# Mutations in a nanobody against a hydrogenase expression/formation protein

The target is a hydrogenase expression/formation protein from the Terrabacteria group. Residues are numbered sequentially along each chain.

Target sequence: MKKIVLLGIGNLLYSDEGLGVQVVQALQREYFFPDNVEVVDGGTQGLLLLEYLEEADYFLCVDAVNGGEEPGTLIRMEREELPHYVGIKMSQHQLGFQEVLALARLRGTLPEKIVLLGLQPASFDFGMELSAPIYQALPTLKEALLEQLREWDAMPLKIE

Starting nanobody sequence: QVQLQESGGGLVQTGGSLRLSCKASGRTISDLSVAWSRQAPGKQREFVASITAGSGITYYSGSVKGRFTVSRDNAKETVYLQMNDLKPEDSAVYYCAAKLLLVSGTIERSKTYWGRGTQVTVSS

Predicted complex (target, then binder):
């Protein structure tokens, strides 16, 4: 059985920058996951996330991603595309997740499979609310995450 | 680490009752959100009922609401599923699951533990 980590990244205080954390928090509330899946609200914790990355066989990351697309556009990146990943960070004193990925690559400890799913953000204003394009795209992002888990034979049970 | 053991399954006539138990070890049951699911042969596992950690808020699927009751006994470290007015379509293996939220510094993570299941068979 492969160990799977689902990780949300972001800062809830800066509107769309928090979308990865908000989605993961919602999934934690709405679902019971298989025992081989660990769900992690990583917030803005850079280097502390390295252990979760290195312990996973399959790694699914959720973040706001600057892909040069219209706000709310779903962006998917796999292991080979990640050196070009541009994440969002609000503090110049914290390592971004890109730097954690680069460190794991140098250490030879990258997971077998890595997928990043995210949305092109519209707003980084101070505040807890997501912009309208991001809020409207959340169902699409959630469905993409669930489909990725299904492909890994790890579909969770929804609480109704 | 949490371990879960279901018990109380068996054979019962239509209209009858059973009470399932989910006993937890390794953690205090009130710290866990616990759900019951079921799986009949050839069907997908489906949600039945749940009770939240701490506050004990309960949820039920539409197919069992009004007939089944989930409850928690902290002294016995056990969650119960009382099943009344049983129907043949309730026949399945019933599983309990427990969700544990772990906090390490500012990182929050959750892990779900599943029991082995107990068979419920409702005869016509």

All structures and outcomes below are computed, not measured at the bench.

## 1. T to G at position 106

Should T to G at position 106 be adopted, the target is predicted to be held more tightly. Position 106 lies in CDR3. In the starting design, T106 hydrogen-bonds to the target's Q45, a loop residue; G106 gives up that bond and keeps only a marginal contact with Q45. The contacts therefore do not explain the gain, though a very small residue may simply suit this spot better. The mutation is carried forward, and G106 joins the parent sequence.

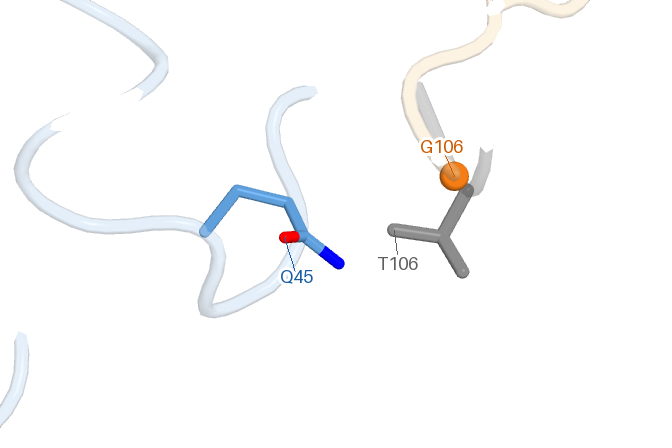
T to G at position 106, with the old side chain in gray, the new one in orange and the target's Q45 in blue. Each close-up shows one of several predicted models, with close polar atoms joined by dashes; the text counts only contacts that most of the models share.

## 2. G to Y at position 106

Once G to Y at position 106 is made, the binder is expected to grip the target more loosely than the parent sequence does. Y106 lies against the target's Q45, where G106 hardly reaches it. The larger contact brings no predicted benefit, possibly because a bulky aromatic ring is a poor fit here. The mutation is dropped and G106 stays.

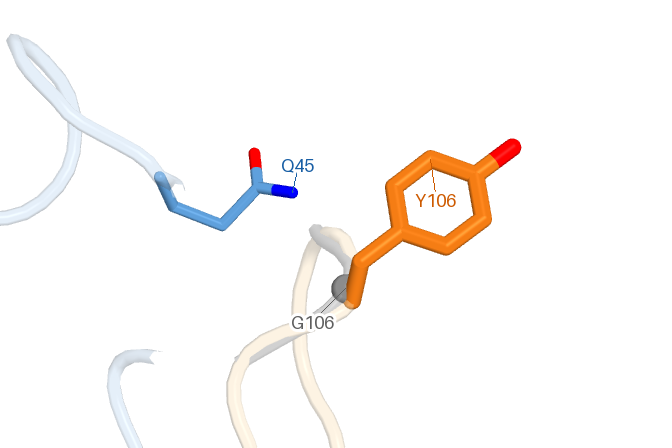
G to Y at position 106, with the target's Q45.

## 3. K to R at position 99 and G to T at position 106

For K to R at position 99 combined with G to T at position 106, the predicted direction of binding is steeply downward. In the parent sequence, the CDR3 residue K99 hydrogen-bonds to the backbone of the target's Q28 and Y31 and lies against F32. The model does not place this variant reliably enough to read its contacts. T106 alone only restores the starting design, which has a readable interface, so arginine's larger head group may be part of the problem. The pair is still untested in separate halves, and neither mutation is kept.

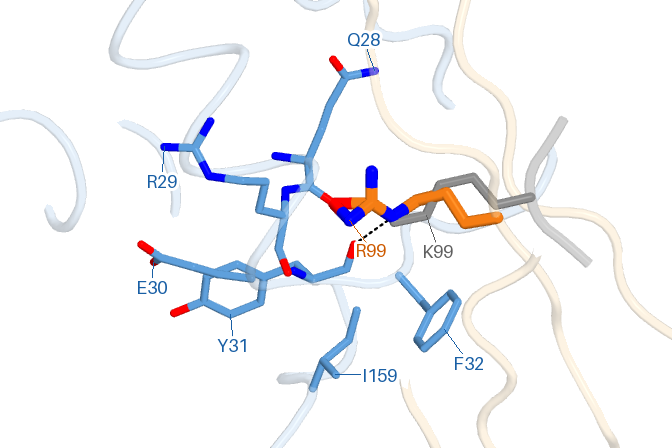
K to R at position 99, with the target's Q28, R29, E30, Y31, F32 and I159.

## 4. S to L at position 110

Introducing S to L at position 110 is predicted to raise binding to the target. This CDR3 residue pairs with V39, on a target strand, through a backbone-to-backbone hydrogen bond, which both versions keep. S110 touches only Q28 with its side chain, whereas L110 covers Q28, F33 and V39. The likely reason is that a greasy side chain suits the hydrophobic F33 and V39. The binder's K99 also gains a hydrogen bond to the backbone of the target's R29. L110 is carried forward.

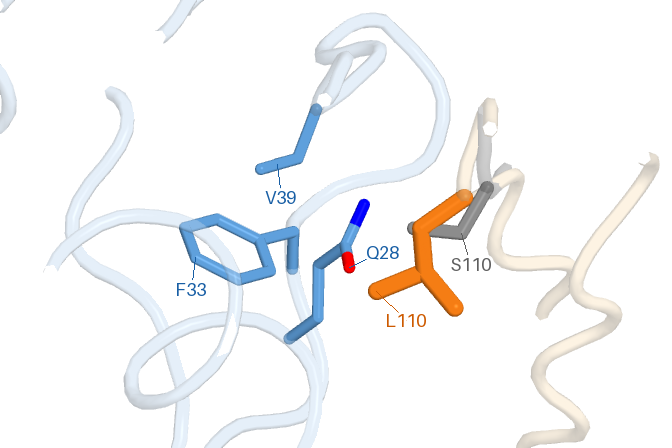
S to L at position 110, with the target's Q28, F33 and V39.

## 5. L to K at position 110

The interaction between the target and the L to K variant at position 110 suffers badly in the prediction. L110 rests on the target's Q28, F33 and V39, and no dependable placement emerges once lysine replaces it. Lysine is long enough to reach the same area, but it probably sets a positive charge against F33 and V39, where a nonpolar side chain is at home. The parent sequence keeps L110.

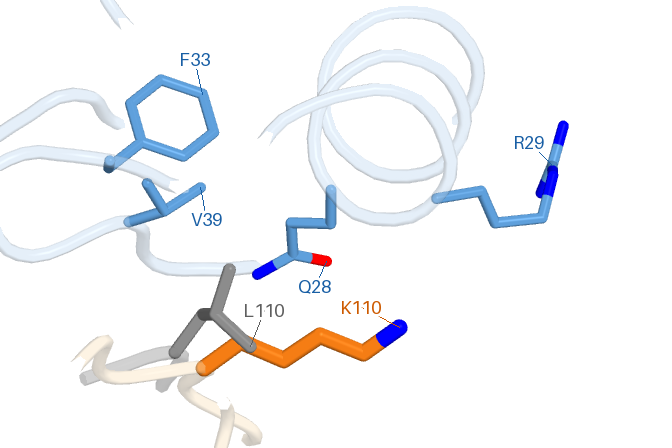
L to K at position 110, with the target's Q28, R29, F33 and V39.

## 6. T to M at position 112

With T to M at position 112 applied, binding to the target is presumably much reduced. T112, near the end of CDR3, sits against the target's neighboring loop residues F32 and F33. The methionine variant has no trustworthy modelled pose, so its own contacts cannot be described. Methionine is hydrophobic, but it is also longer than threonine and may not fit the space beside the two phenylalanines. T112 is retained.

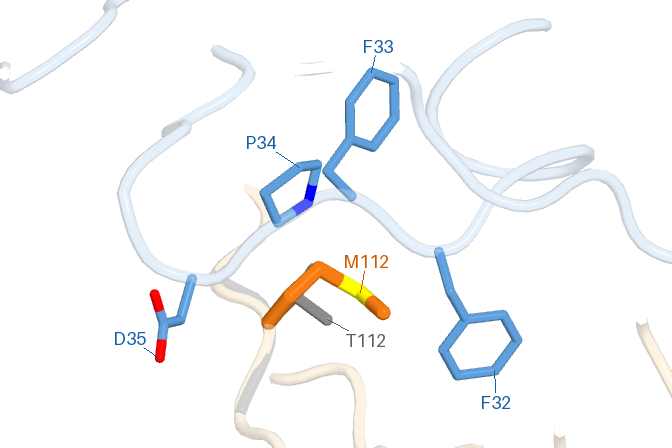
T to M at position 112, laid onto the earlier design's pose, with the target's F32, F33, P34 and D35.

## 7. T to E at position 58

Should T to E at position 58 be adopted, the target is predicted to be held about equally tightly. Position 58 is in CDR2, and neither T58 nor E58 makes a steady contact with the target. A new negative charge would matter most near a partner, and none is close, which fits the flat result. With nothing gained, the parent sequence is left as it is.

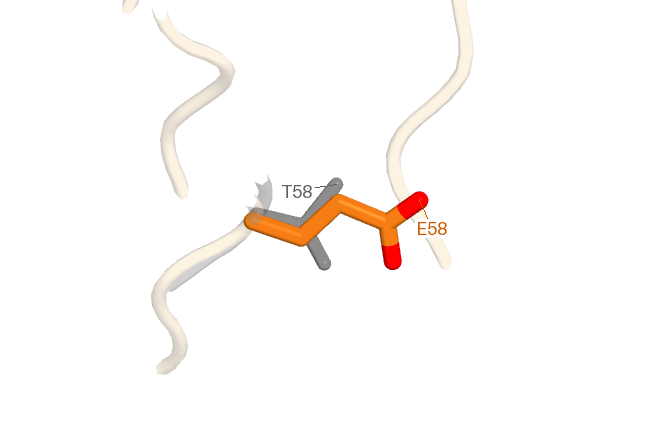
T to E at position 58, where no target residue is close enough to be drawn.

## 8. R to D at position 109

Once R to D at position 109 is made, the binder is expected to grip the target far more loosely than the parent sequence does. The CDR3 residue R109 forms a salt bridge with the target's E38 and also lies against V40 and Y52. Aspartate reverses the charge, so it would probably repel E38 instead of pairing with it, and its shorter side chain offers less to V40 and Y52. The variant has no reliable pose to check this against. R109 stays.

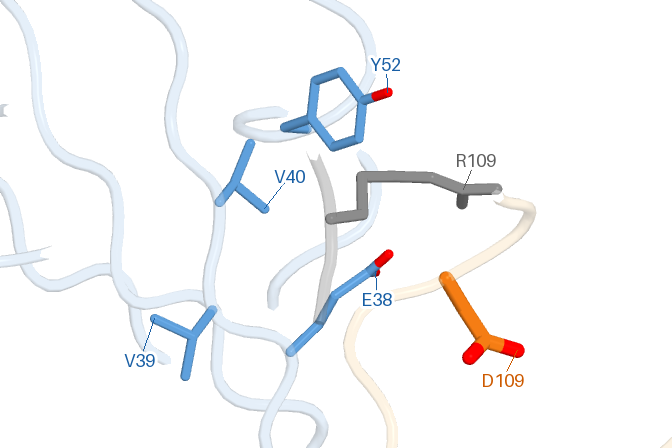
R to D at position 109, laid onto the earlier design's pose, with the target's E38, V39, V40 and Y52.

## 9. S to M at position 50

For S to M at position 50, the predicted direction of binding is downward. S50, in CDR2, only grazes the target's I159. M50 reaches further and rests on both F32 and I159, but the binder's Y59 loses its own contact with I159. The new side chain may be crowding out an existing one, so that contact is traded rather than added. S50 remains in the parent sequence.

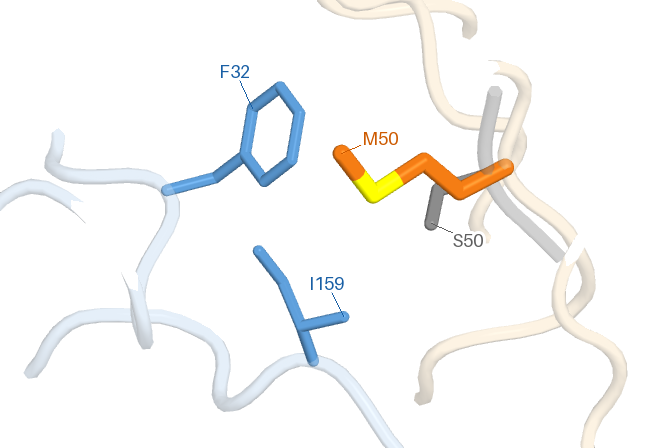
S to M at position 50, with the target's F32 and I159.

## 10. S to V at position 50

Introducing S to V at position 50 is predicted to lower binding to the target sharply. The starting point is the same slight contact between S50 and the target's I159. The valine variant is not placed with any confidence, so there are no new contacts to compare. Nothing in the contacts explains why valine, smaller than methionine, should fare worse than it did. S50 is kept again.

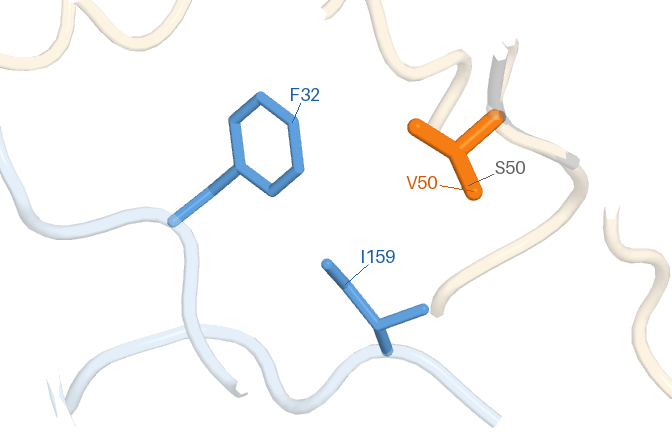
S to V at position 50, laid onto the earlier design's pose, with the target's F32 and I159.

## 11. V to E at position 34 and S to E at position 50

The interaction between the target and the variant carrying V to E at position 34 and S to E at position 50 suffers, according to the prediction. Position 34 is in CDR1, where both V34 and E34 make only a faint contact with the target's F32. E50 does more than S50, lying against F32 and I159. These are hydrophobic neighbors, so the added negative charges are probably unwelcome, but the pair does not show which one costs more. Neither is carried forward.

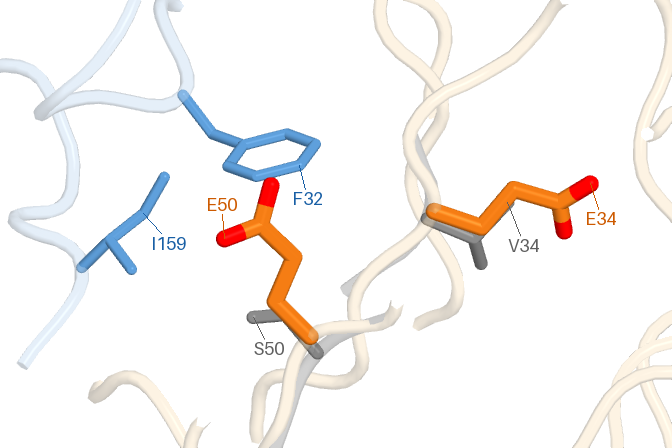
S to E at position 50 and V to E at position 34, with the target's F32 and I159.

## 12. L to D at position 101 and T to S at position 112

With L to D at position 101 and T to S at position 112 applied, binding to the target is presumably much reduced. L101, in CDR3, has a slight contact with the target's Q28, while T112 sits against F32 and F33. The modelled pose is too uncertain to show what replaces either. Serine lacks threonine's methyl group and so offers less to the phenylalanines, while aspartate brings a charge; the loss cannot be divided between them. Both mutations are dropped.

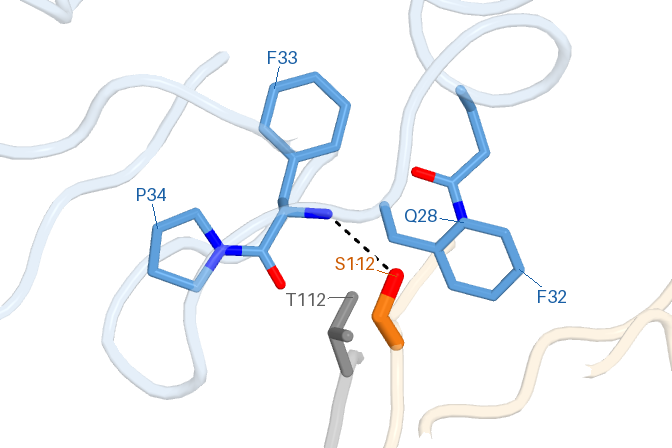
T to S at position 112, with the target's Q28, F32, F33 and P34.

## 13. G to K at position 106

Should G to K at position 106 be adopted, the target is predicted to be held much more weakly. G106 has only marginal contacts with the target's D41 and Q45. Lysine's positive charge might have been expected to favor D41, but the variant yields no dependable pose. As with tyrosine here, the size of the side chain is a plausible cause. G106 stays in the parent sequence.

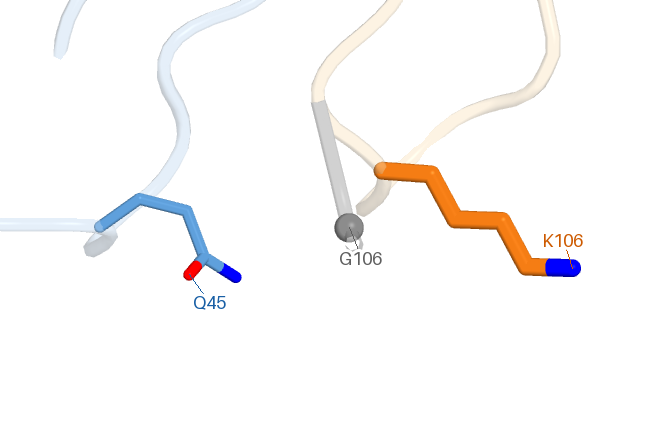
G to K at position 106, with the target's Q45.

## 14. A to Y at position 35 and L to V at position 101

Once A to Y at position 35 and L to V at position 101 are made, the binder is expected to grip the target far more loosely than the parent sequence does. A35, in CDR1, lies directly against the target's F32, and L101 lightly touches Q28. No confident placement exists for the double variant. Tyrosine is much larger than alanine and may not fit beside F32, but the part played by L101 is not separated out. Neither mutation is kept.

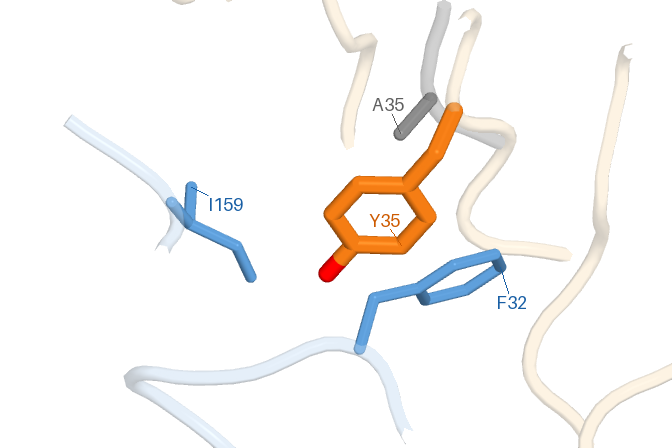
A to Y at position 35, with the target's F32 and I159.

## 15. L to A at position 101 and G to S at position 106

For L to A at position 101 combined with G to S at position 106, the predicted direction of binding is steeply downward. Both residues have only weak contacts in the parent sequence: L101 with the target's Q28, and G106 with D41 and Q45. The variant's pose is unreliable, and such slight contacts do not account for so large a loss. Either mutation, or the two together, could be responsible. L101 and G106 remain.

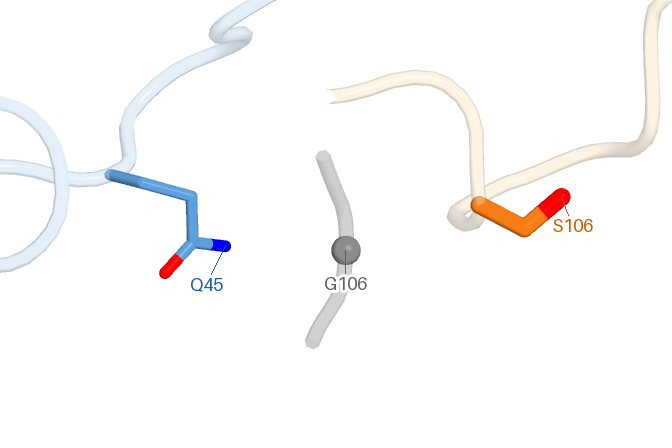
G to S at position 106, laid onto the earlier design's pose, with the target's Q45.

## 16. R to H at position 109 and L to F at position 110

Introducing R to H at position 109 and L to F at position 110 is predicted to lower binding to the target. H109 still lies against the target's E38, V40 and Y52, but a hydrogen bond to E38 replaces the salt bridge. F110 keeps its backbone bond to V39 and its contacts with Q28 and V39, yet loses F33. The binder's K99 also loses its bond to the backbone of R29. Weaker charge pairing and poorer coverage of F33 may both contribute. The parent sequence keeps R109 and L110.

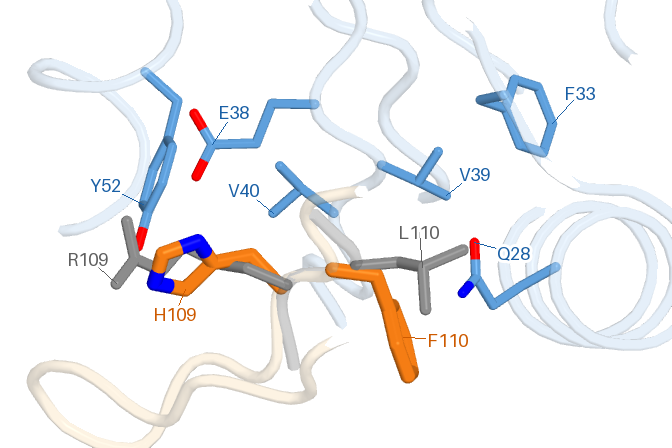
R to H at position 109 and L to F at position 110, with the target's Q28, F33, E38, V39, V40 and Y52.

## 17. D to E at position 31 and E to S at position 108

The interaction between the target and the variant carrying D to E at position 31 and E to S at position 108 benefits, according to the prediction. Position 31, in CDR1, has no steady target contact before or after. In CDR3, E108 holds its negative charge near the target's D41; S108 removes that charge and keeps the backbone-to-backbone hydrogen bond with D41. Relief of this repulsion is the likelier reason, though the two mutations are not tested apart. The binder's T112 also gains a hydrogen bond to the backbone of F33. Both mutations are carried forward.

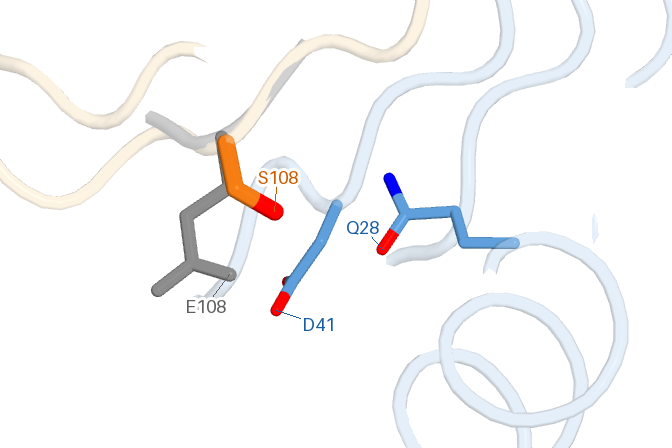
E to S at position 108, with the target's Q28 and D41.

## Final design

The best design overall is the one from step 17. It differs from the starting design by D31E, T106G, E108S and S110L, and its predicted binding is far stronger.

Final nanobody sequence: QVQLQESGGGLVQTGGSLRLSCKASGRTISELSVAWSRQAPGKQREFVASITAGSGITYYSGSVKGRFTVSRDNAKETVYLQMNDLKPEDSAVYYCAAKLLLVSGGISRLKTYWGRGTQVTVSS

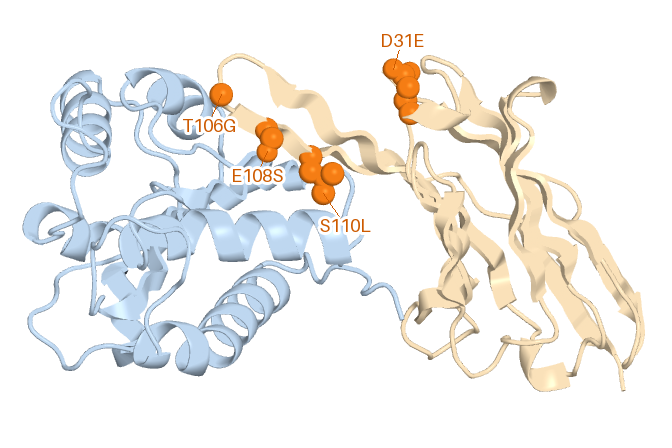
The whole final complex, with the target in pale blue, the binder in pale orange and the side chains that differ from the start as orange spheres.

## What this target wants from a binder

The predictions favor a CDR3 that runs along the target's strand from E38 to D41 and fits closely against F32 and F33. Position 110 calls for a nonpolar side chain over F33 and V39: leucine improves on serine, and lysine fails badly. Phenylalanine there is tested only alongside a change at 109. Position 109 needs a positive charge facing E38. Aspartate is strongly disfavored, and histidine, in that same pair, does not match arginine.

Position 108 appears better without a negative charge near D41, although the evidence comes from a paired mutation. Position 106 favors glycine: threonine and tyrosine are predicted to be weaker, lysine much weaker, and serine is tested only in a failed pair. Threonine suits position 112 beside F32 and F33. Methionine is strongly disfavored, and serine fails in company with a change at 101.

K99, which bonds to the target's backbone, and A35, which sits against F32, are best left alone, though their replacements are tested only in pairs. The same caution covers L101. At position 50, serine outperforms methionine and valine, so reaching for more contact with F32 and I159 is not a safe route to tighter predicted binding. Position 58, away from the target, tolerates a change without gain.